The target was a bacterial aniline dioxygenase, or possibly one domain of it, with this sequence: MPRITFISPDGTKHEVDAKIGASAMETAVKLGVPGLVGECGGGLSCATCHVFVDPAQIELVGAAEDFEEEMLEDAVTPATQCSRLSCQIRMTEELDGLVLTIAAEQ

Its site was largely acidic. Asp66, Glu70, Glu73 and Asp74 lay in helices alongside hydrophobic Phe67 and Met71, while loops supplied Gly43, Leu44, Ser45 and Glu65.

The starting design was an 86-residue minibinder: SRRRREERELRERSARILASFERQNPHMSEDDKELVRELIRVVRDGSAGEKREMQRKLARAKTEYGQMLLAFLEKFIRKLARIAAQ

A model of the two together, with the target as the first chain:
Amino acid sequence: MPRITFISPDGTKHEVDAKIGASAMETAVKLGVPGLVGECGGGLSCATCHVFVDPAQIELVGAAEDFEEEMLEDAVTPATQCSRLSCQIRMTEELDGLVLTIAAEQ
Amino acid sequence: SRRRREERELRERSARILASFERQNPHMSEDDKELVRELIRVVRDGSAGEKREMQRKLARAKTEYGQMLLAFLEKFIRKLARIAAQ
Repeated sequence: MPRITFISPDGTKHEVDAKIGASAMETAVKLGVPGLVGECGGGLSCATCHVFVDPAQIELVGAAEDFEEEMLEDAVTPATQCSRLSCQIRMTEELDGLVLTIAAEQ
Repeated sequence: SRRRREERELRERSARILASFERQNPHMSEDDKELVRELIRVVRDGSAGEKREMQRKLARAKTEYGQMLLAFLEKFIRKLARIAAQ
């Protein structure tokens, strides 16, 4: 099971195990990691699951594509080049050790 | 004019994003594919009345992508309004 570290805005780390094929948002919500809302349920119609991918991992994860970038423009915490909507990150074995920083506001 | 150029660029970019989204989701239902194609026409060339009609259509859609496409259209309308207010 690939392991994810979620870093809360206050610096608290939450290490959780994800199922292959689950999104990072689904994993966080299911296991009680605070700070991700996912108002639209991962339907890409909101920006309430905003995270920052560790810069060392952005090439592995991949940057947001055009539609996701469009939705990220509405994120309450401004997006950067490392921003993703966590509902769009599908967990694979190659993502073992993924580090995601939860945006301060959703 | 600058305003007309910015509107044209927004329309072209918005249509390109939707076309790319369809290509990235090849297993999309035929109903959703038709909604995407209608939305492309509306963002490219739609009148105010056609945009309102498309909003209502997407709001009533029971398909997988209907709410996602509605959010995109509403954002597009807001961007057009900002350009017009400059």

Binder helix 1 met the target through Ile17, Phe21 and Gln24, and helix 4 through Met68, Ala71, Phe72, Lys75, Arg78 and Lys79. Every structure and outcome here was computed rather than measured. Each mutant was built from and compared with the working design, the best so far, and all substitutions were in the binder.

## Mutant 1: helix 4

Met68Phe, Ala71Leu and Arg78Lys came out far behind in the prediction. Met68 had rested against target Gly43, Leu44 and Phe67, Ala71 against Ser45, and Arg78 had paired with Asp74. Bulkier side chains may have crowded the target's loop, but no reliable pose emerged to show this.

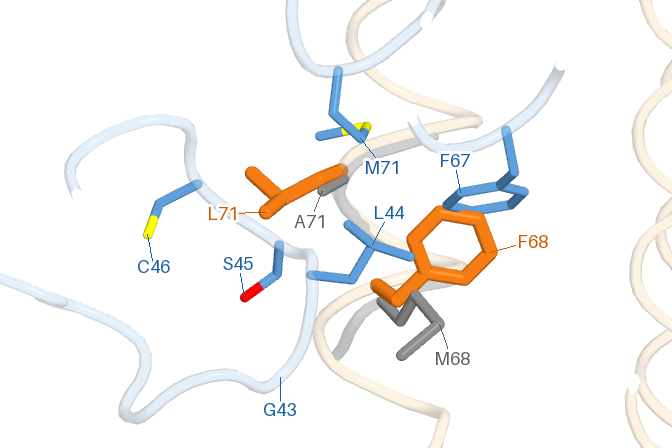
Met68Phe and Ala71Leu overlaid on the earlier pose near target Leu44, Ser45 and Phe67, with old side chains gray, new ones orange and target residues blue. Here and below, any dashes link polar atoms that lie close in one sampled model; the description keeps to bonds found in a majority of the models.

## Mutant 2: positions 24, 72 and 75

Gln24Leu, Phe72Leu and Lys75Arg were predicted to be severely damaging, and the binder could not be placed with confidence. Leucine could not reproduce Gln24's hydrogen bond to target Glu65, and offered less surface than Phe72 had laid against Phe67 and Glu70. Arginine kept the charge of Lys75, partner of Glu73 and Asp74, but changed its shape.

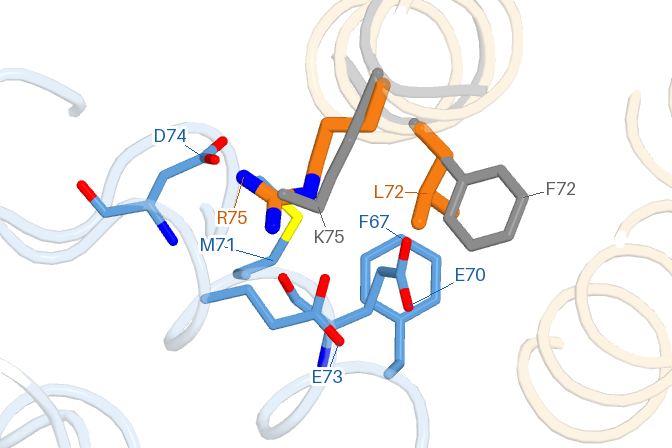
Lys75Arg and Phe72Leu overlaid on the earlier pose near target Phe67, Glu70, Glu73 and Asp74.

## Mutant 3: positions 20, 24 and 71

Ser20Asn, Gln24Arg and Ala71Tyr were far superior by the score and entered the working design. Asn20 hydrogen-bonded to target Asp66, where serine had made no lasting contact. Arg24 replaced a neutral hydrogen bond with salt bridges to Glu65 and Asp66. Tyr71 kept alanine's contact with target Ser45, reached Met71 and hydrogen-bonded to Asp74. Each offered a donor to a carboxylate, a plausible source of the shared gain.

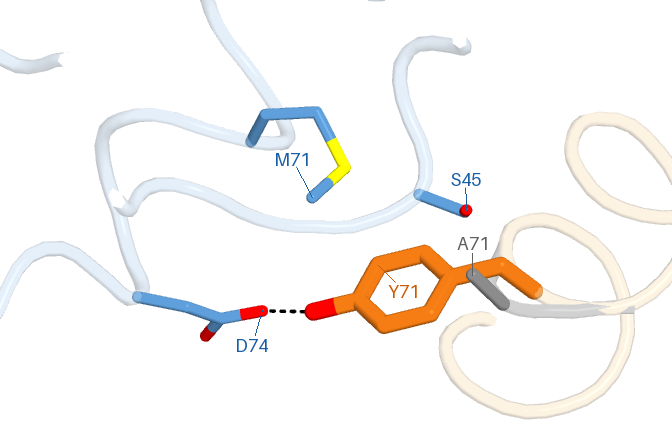
Ala71Tyr with target Ser45, Met71 and Asp74.

## Mutant 4: positions 12, 13 and 30

Glu12Arg, Arg13Tyr and Glu30Arg underperformed heavily in silico, yielding no dependable pose. Neither glutamate had steadily touched the target, whereas Arg13 had formed a salt bridge with target Glu70. Extra positive charge was evidently no guarantee of improvement, even against an acidic site.

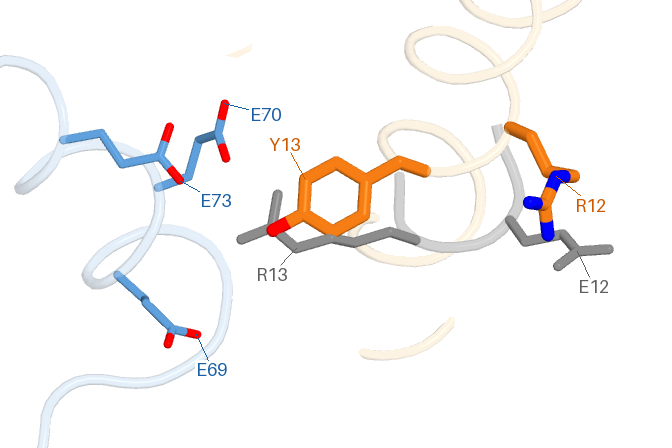
Arg13Tyr and Glu12Arg with target Glu69, Glu70 and Glu73.

## Mutant 5: positions 14, 22 and 36

With Ser14Met, Glu22Leu and Val36Leu, the binder was predicted to bind more tightly, and all were carried forward. Met14 lay against target Glu70, which serine had not engaged, while binder Ile17 and Phe72 lost contact with it. Methionine may have suited the nonpolar stem of that glutamate. Positions 22 and 36 stayed off the interface, though they could have helped through the fold.

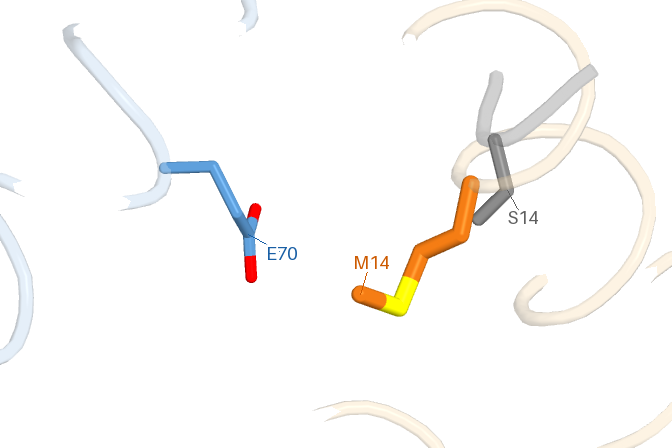
Ser14Met with target Glu70.

## Mutant 6: helix 1

The prediction put Arg13Lys, Leu18Asn and Arg24Val far behind. Lys13 preserved the salt bridge to target Glu70, and Asn18 only grazed Phe67, as leucine had. Short, uncharged Val24 gave up Glu65 and Asp66, the likeliest cost, and binder Asn20 lost its hydrogen bond too.

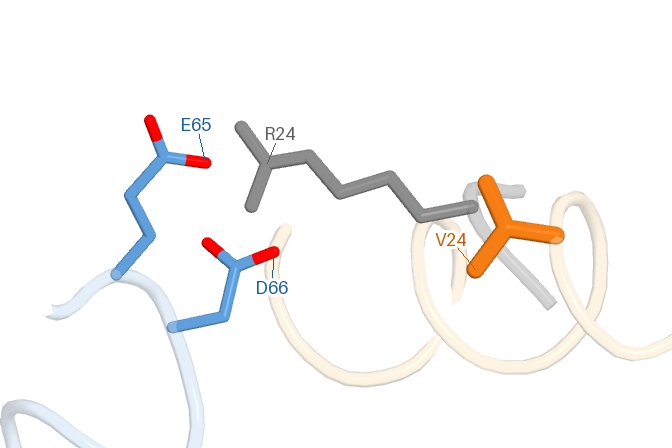
Arg24Val with target Glu65 and Asp66.

## Mutant 7: positions 14, 20 and 24

Met14Lys, Asn20Ser and Arg24Asn were greatly inferior by the score. Lys14 traded packing for salt bridges with target Glu70 and Glu73, but binder Arg13 lost its own to Glu70. Ser20 still hydrogen-bonded to Asp66, which Asn24 scarcely reached, suggesting that polarity could not replace arginine's length and charge.

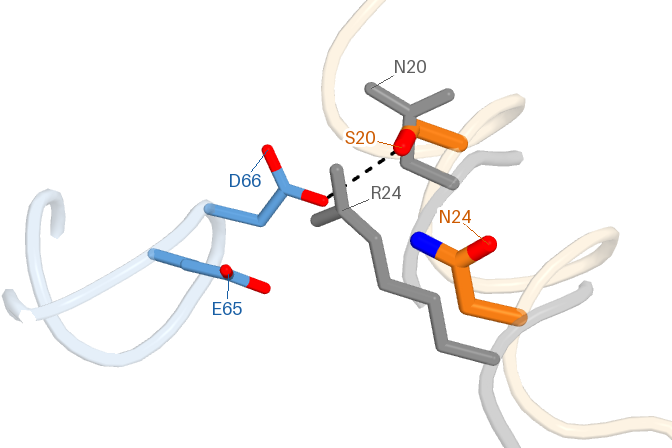
Arg24Asn and Asn20Ser with target Glu65 and Asp66.

## Mutant 8: positions 67, 71 and 79

Gln67Val, Tyr71His and Lys79Asn were predicted to bind far more weakly. Val67 dropped a marginal contact with target Ser45. His71 hydrogen-bonded to that serine but no longer reached target Met71 or Asp74, and Asn79 forfeited lysine's salt bridges to Glu70 and Glu73. Helix 4 thus lost much of its acid pairing, probably to its cost.

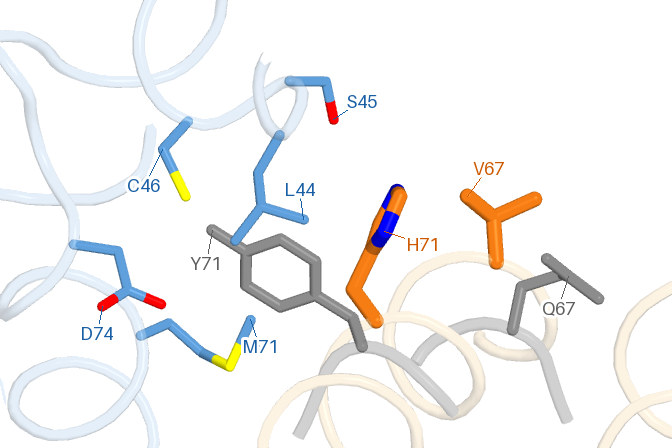
Tyr71His and Gln67Val near target Ser45, Met71 and Asp74.

## Mutant 9: positions 17, 20 and 71

Ile17Leu, Asn20Gln and Tyr71Phe underperformed in silico. Leu17 kept target Asp66 but exchanged Phe67 for Glu70, and the longer Gln20 lost the hydrogen bond to Asp66. Phe71 lay against target Leu44 and Met71, lacking a hydroxyl for Asp74. The pose also brought binder Glu64 near target Glu26, a potentially repulsive pairing.

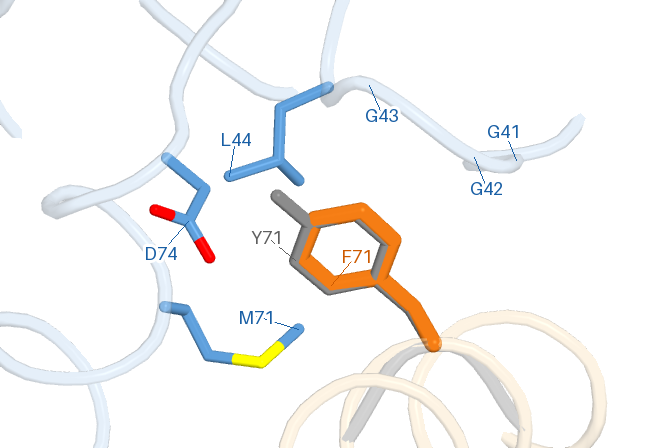
Tyr71Phe near target Leu44, Met71 and Asp74, with the old binder overlaid on the new pose.

## Mutant 10: positions 24, 72 and 78

Arg24Ile, Phe72Thr and Arg78Glu were predicted to be highly damaging. With no trustworthy pose, the reasons could only be inferred: isoleucine could not pair with target Glu65 and Asp66, threonine removed a ring from Phe67, and glutamate put negative charge near Asp74, which Arg78 had brushed.

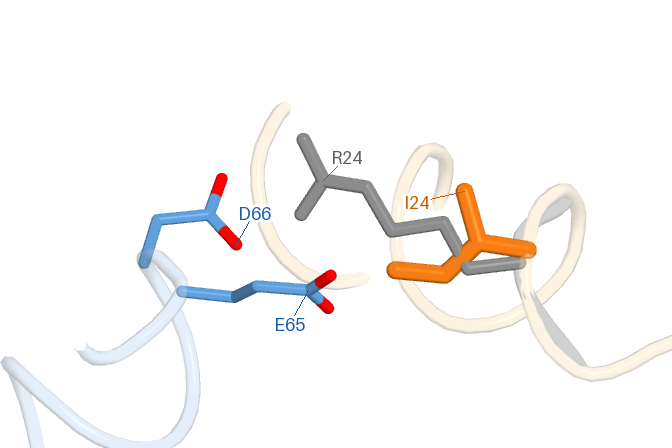
Arg24Ile overlaid on the earlier pose near target Glu65 and Asp66.

## Mutant 11: positions 13, 17 and 71

Arg13Lys, Ile17Leu and Tyr71Glu fell far behind in the prediction. Lys13 held target Glu70, while Leu17 again left Phe67. Glu71 merely skimmed target Thr48 and Met71, losing tyrosine's packing and hydrogen bond. A carboxylate was presumably a poor partner for target Asp74.

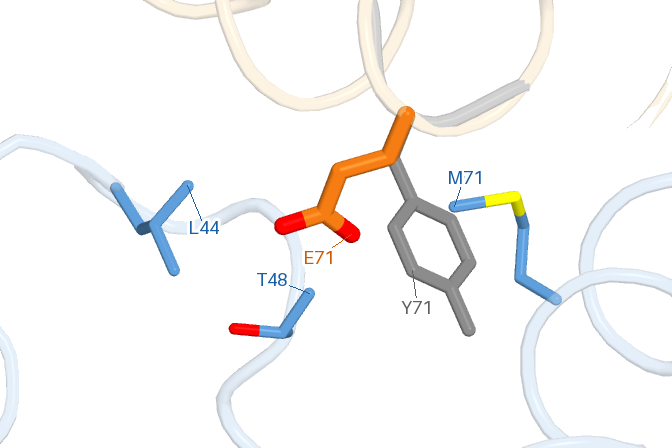
Tyr71Glu near target Leu44, Thr48 and Met71, with the old binder overlaid on the new pose.

## Mutant 12: positions 17, 72 and 75

By the score, Ile17Leu, Phe72Leu and Lys75His were far inferior, and their placement was uncertain. Ile17 and Phe72 had both pressed on target Phe67. Lys75 had bridged Glu70, Glu73 and Asp74 and hydrogen-bonded to the Glu70 backbone, a role that shorter, mostly neutral histidine was unlikely to fill.

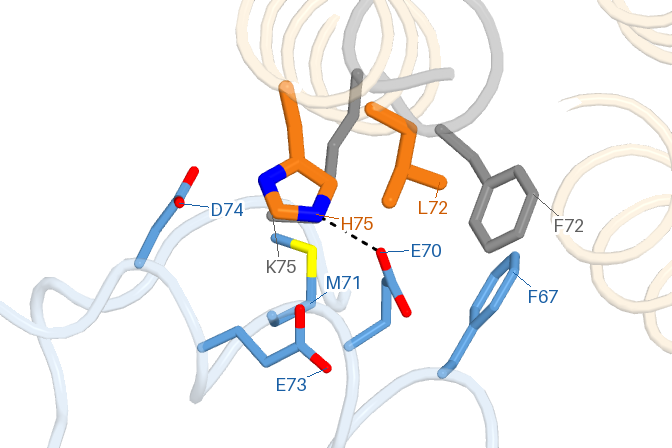
Lys75His and Phe72Leu with target Phe67, Glu70, Glu73 and Asp74.

## Mutant 13: positions 18, 71 and 78

Much weaker binding was predicted for Leu18Val, Tyr71Trp and Arg78Ala. Val18 made fuller contact with target Phe67, and Ala78 shed a faint one with Asp74. Trp71 still covered target Ser45 and Met71 but made no hydrogen bond to Asp74, hinting that aromatic bulk was not enough. Binder Met14 and Lys75 also lost interactions with Glu70.

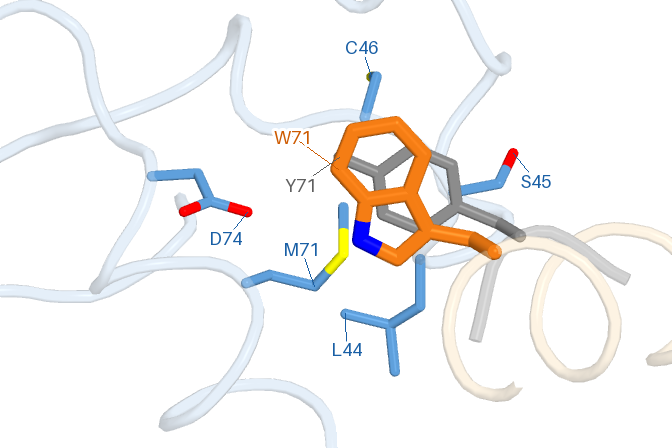
Tyr71Trp near target Ser45, Met71 and Asp74.

## Mutant 14: positions 17, 67 and 68

Ile17Val, Gln67Ser and Met68Ile came out behind in the prediction. Val17 retained target Asp66 and Phe67, and Ser67 met Gly41 in place of Ser45. Branched Ile68 kept Phe67 but lost methionine's contact with Leu44. Binder Tyr71 also released Asp74, so a shifted pose may have contributed.

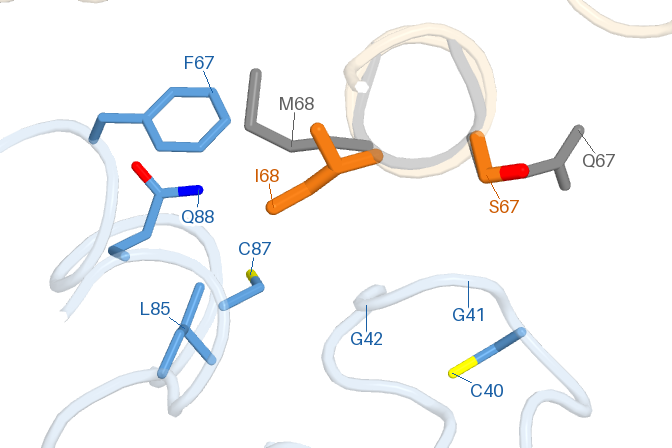
Met68Ile and Gln67Ser near target Gly41 and Phe67, with the old binder overlaid on the new pose.

## Mutant 15: positions 13, 18 and 21

Arg13Tyr, Leu18Ala and Phe21Tyr were inferior by the score. Tyr13 exchanged the salt bridge to target Glu70 for a hydrogen bond and packing, while Ala18 and Tyr21 both touched Phe67. The deficit may have reflected the missing charge, or the lapse of binder Met14's contact with Glu70 and Asn20's with Asp66.

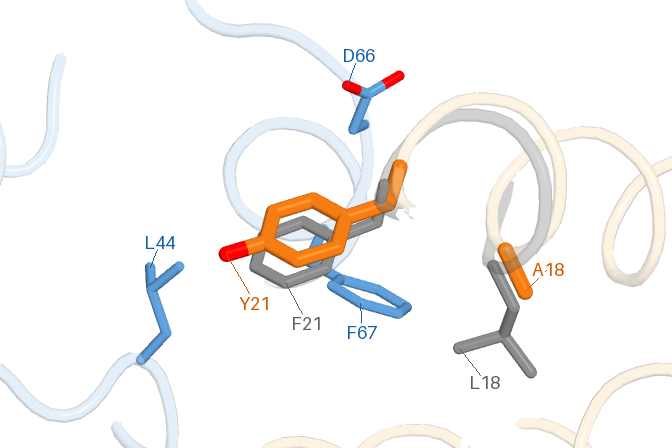
Phe21Tyr and Leu18Ala with target Leu44, Asp66 and Phe67.

## Mutant 16: positions 20, 24 and 74

Asn20Arg, Arg24Asn and Glu74Gln underperformed by a wide margin in silico. Binder position 74 remained off the interface. Arg20 formed a salt bridge with target Asp66, but Asn24 hardly met that residue and left Glu65 unpaired. Moving the arginine a helical turn apparently could not replace its original role.

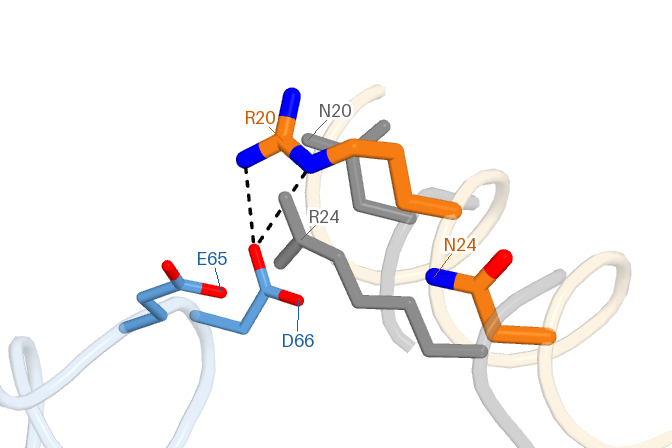
Arg24Asn and Asn20Arg with target Glu65 and Asp66.

## Mutant 17: positions 18, 24 and 71

Leu18Met, Arg24Phe and Tyr71Phe were predicted to weaken binding greatly. Met18 settled against target Phe67, but Phe24 found no stable partner. Phe71 contacted target Ser45, Met71 and Asp74 without a hydrogen bond. Added hydrophobic contact seemingly could not offset the lost polar interactions.

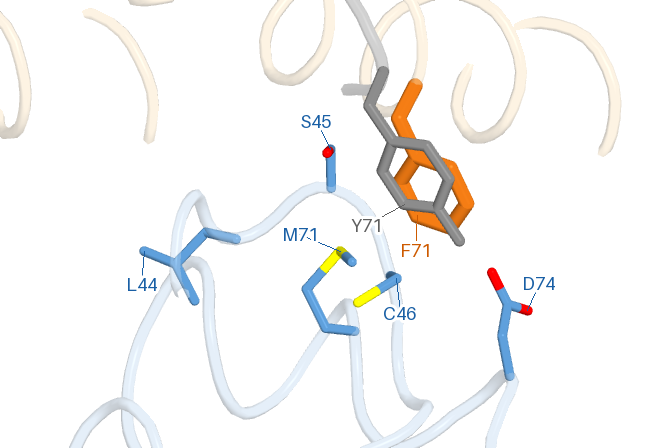
Tyr71Phe near target Ser45, Met71 and Asp74.

## Mutant 18: positions 21, 68 and 79

Phe21Asp, Met68Gln and Lys79Arg trailed far behind in the prediction, with no credible pose. Arg79 conserved the charge that had paired with target Glu70 and Glu73. The other substitutions made the side chains facing Phe67 and Leu44 polar, and Asp21 added an acid near an acidic surface, which together seemed the likelier cause.

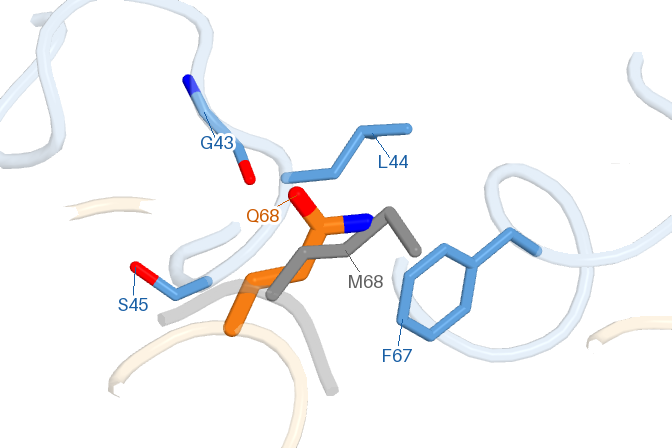
Met68Gln with target Gly43, Leu44, Ser45 and Phe67.

## What the target wanted

The best design was mutant 5, carrying Ser14Met, Ser20Asn, Glu22Leu, Gln24Arg, Val36Leu and Ala71Tyr. It was far superior to the start by the score, and its interface was predicted with confidence.

Its sequence was: SRRRREERELRERMARILANFLRRNPHMSEDDKELLRELIRVVRDGSAGEKREMQRKLARAKTEYGQMLLYFLEKFIRKLARIAAQ

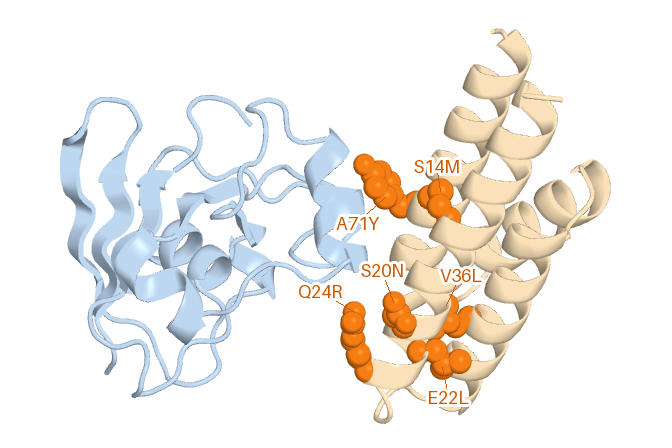
The final complex, with the target pale blue, the binder pale orange and side chains that differ from the start as orange spheres.

The predictions favored a hydrophobic center, with binder Ile17, Phe21, Met68 and Phe72 around target Phe67, and Met68 extending to Leu44. Around it they favored long, positive side chains: binder Arg24 for target Glu65 and Asp66, Arg13 for Glu70, and Lys75 and Lys79 for the cluster of Glu70, Glu73 and Asp74. Binder Asn20 supplied a hydrogen bond to Asp66, Met14 packed against Glu70, and Tyr71 combined a ring for target Ser45 and Met71 with a hydroxyl for Asp74.

Because substitutions always came in groups, no single effect was isolated. The most consistent patterns argued against uncharged residues at binder position 24 and against replacing Tyr71, even with another aromatic. The predictions also disfavored mutants that shrank Phe72, made the hydrophobic center polar or placed acids opposite the target's carboxylates.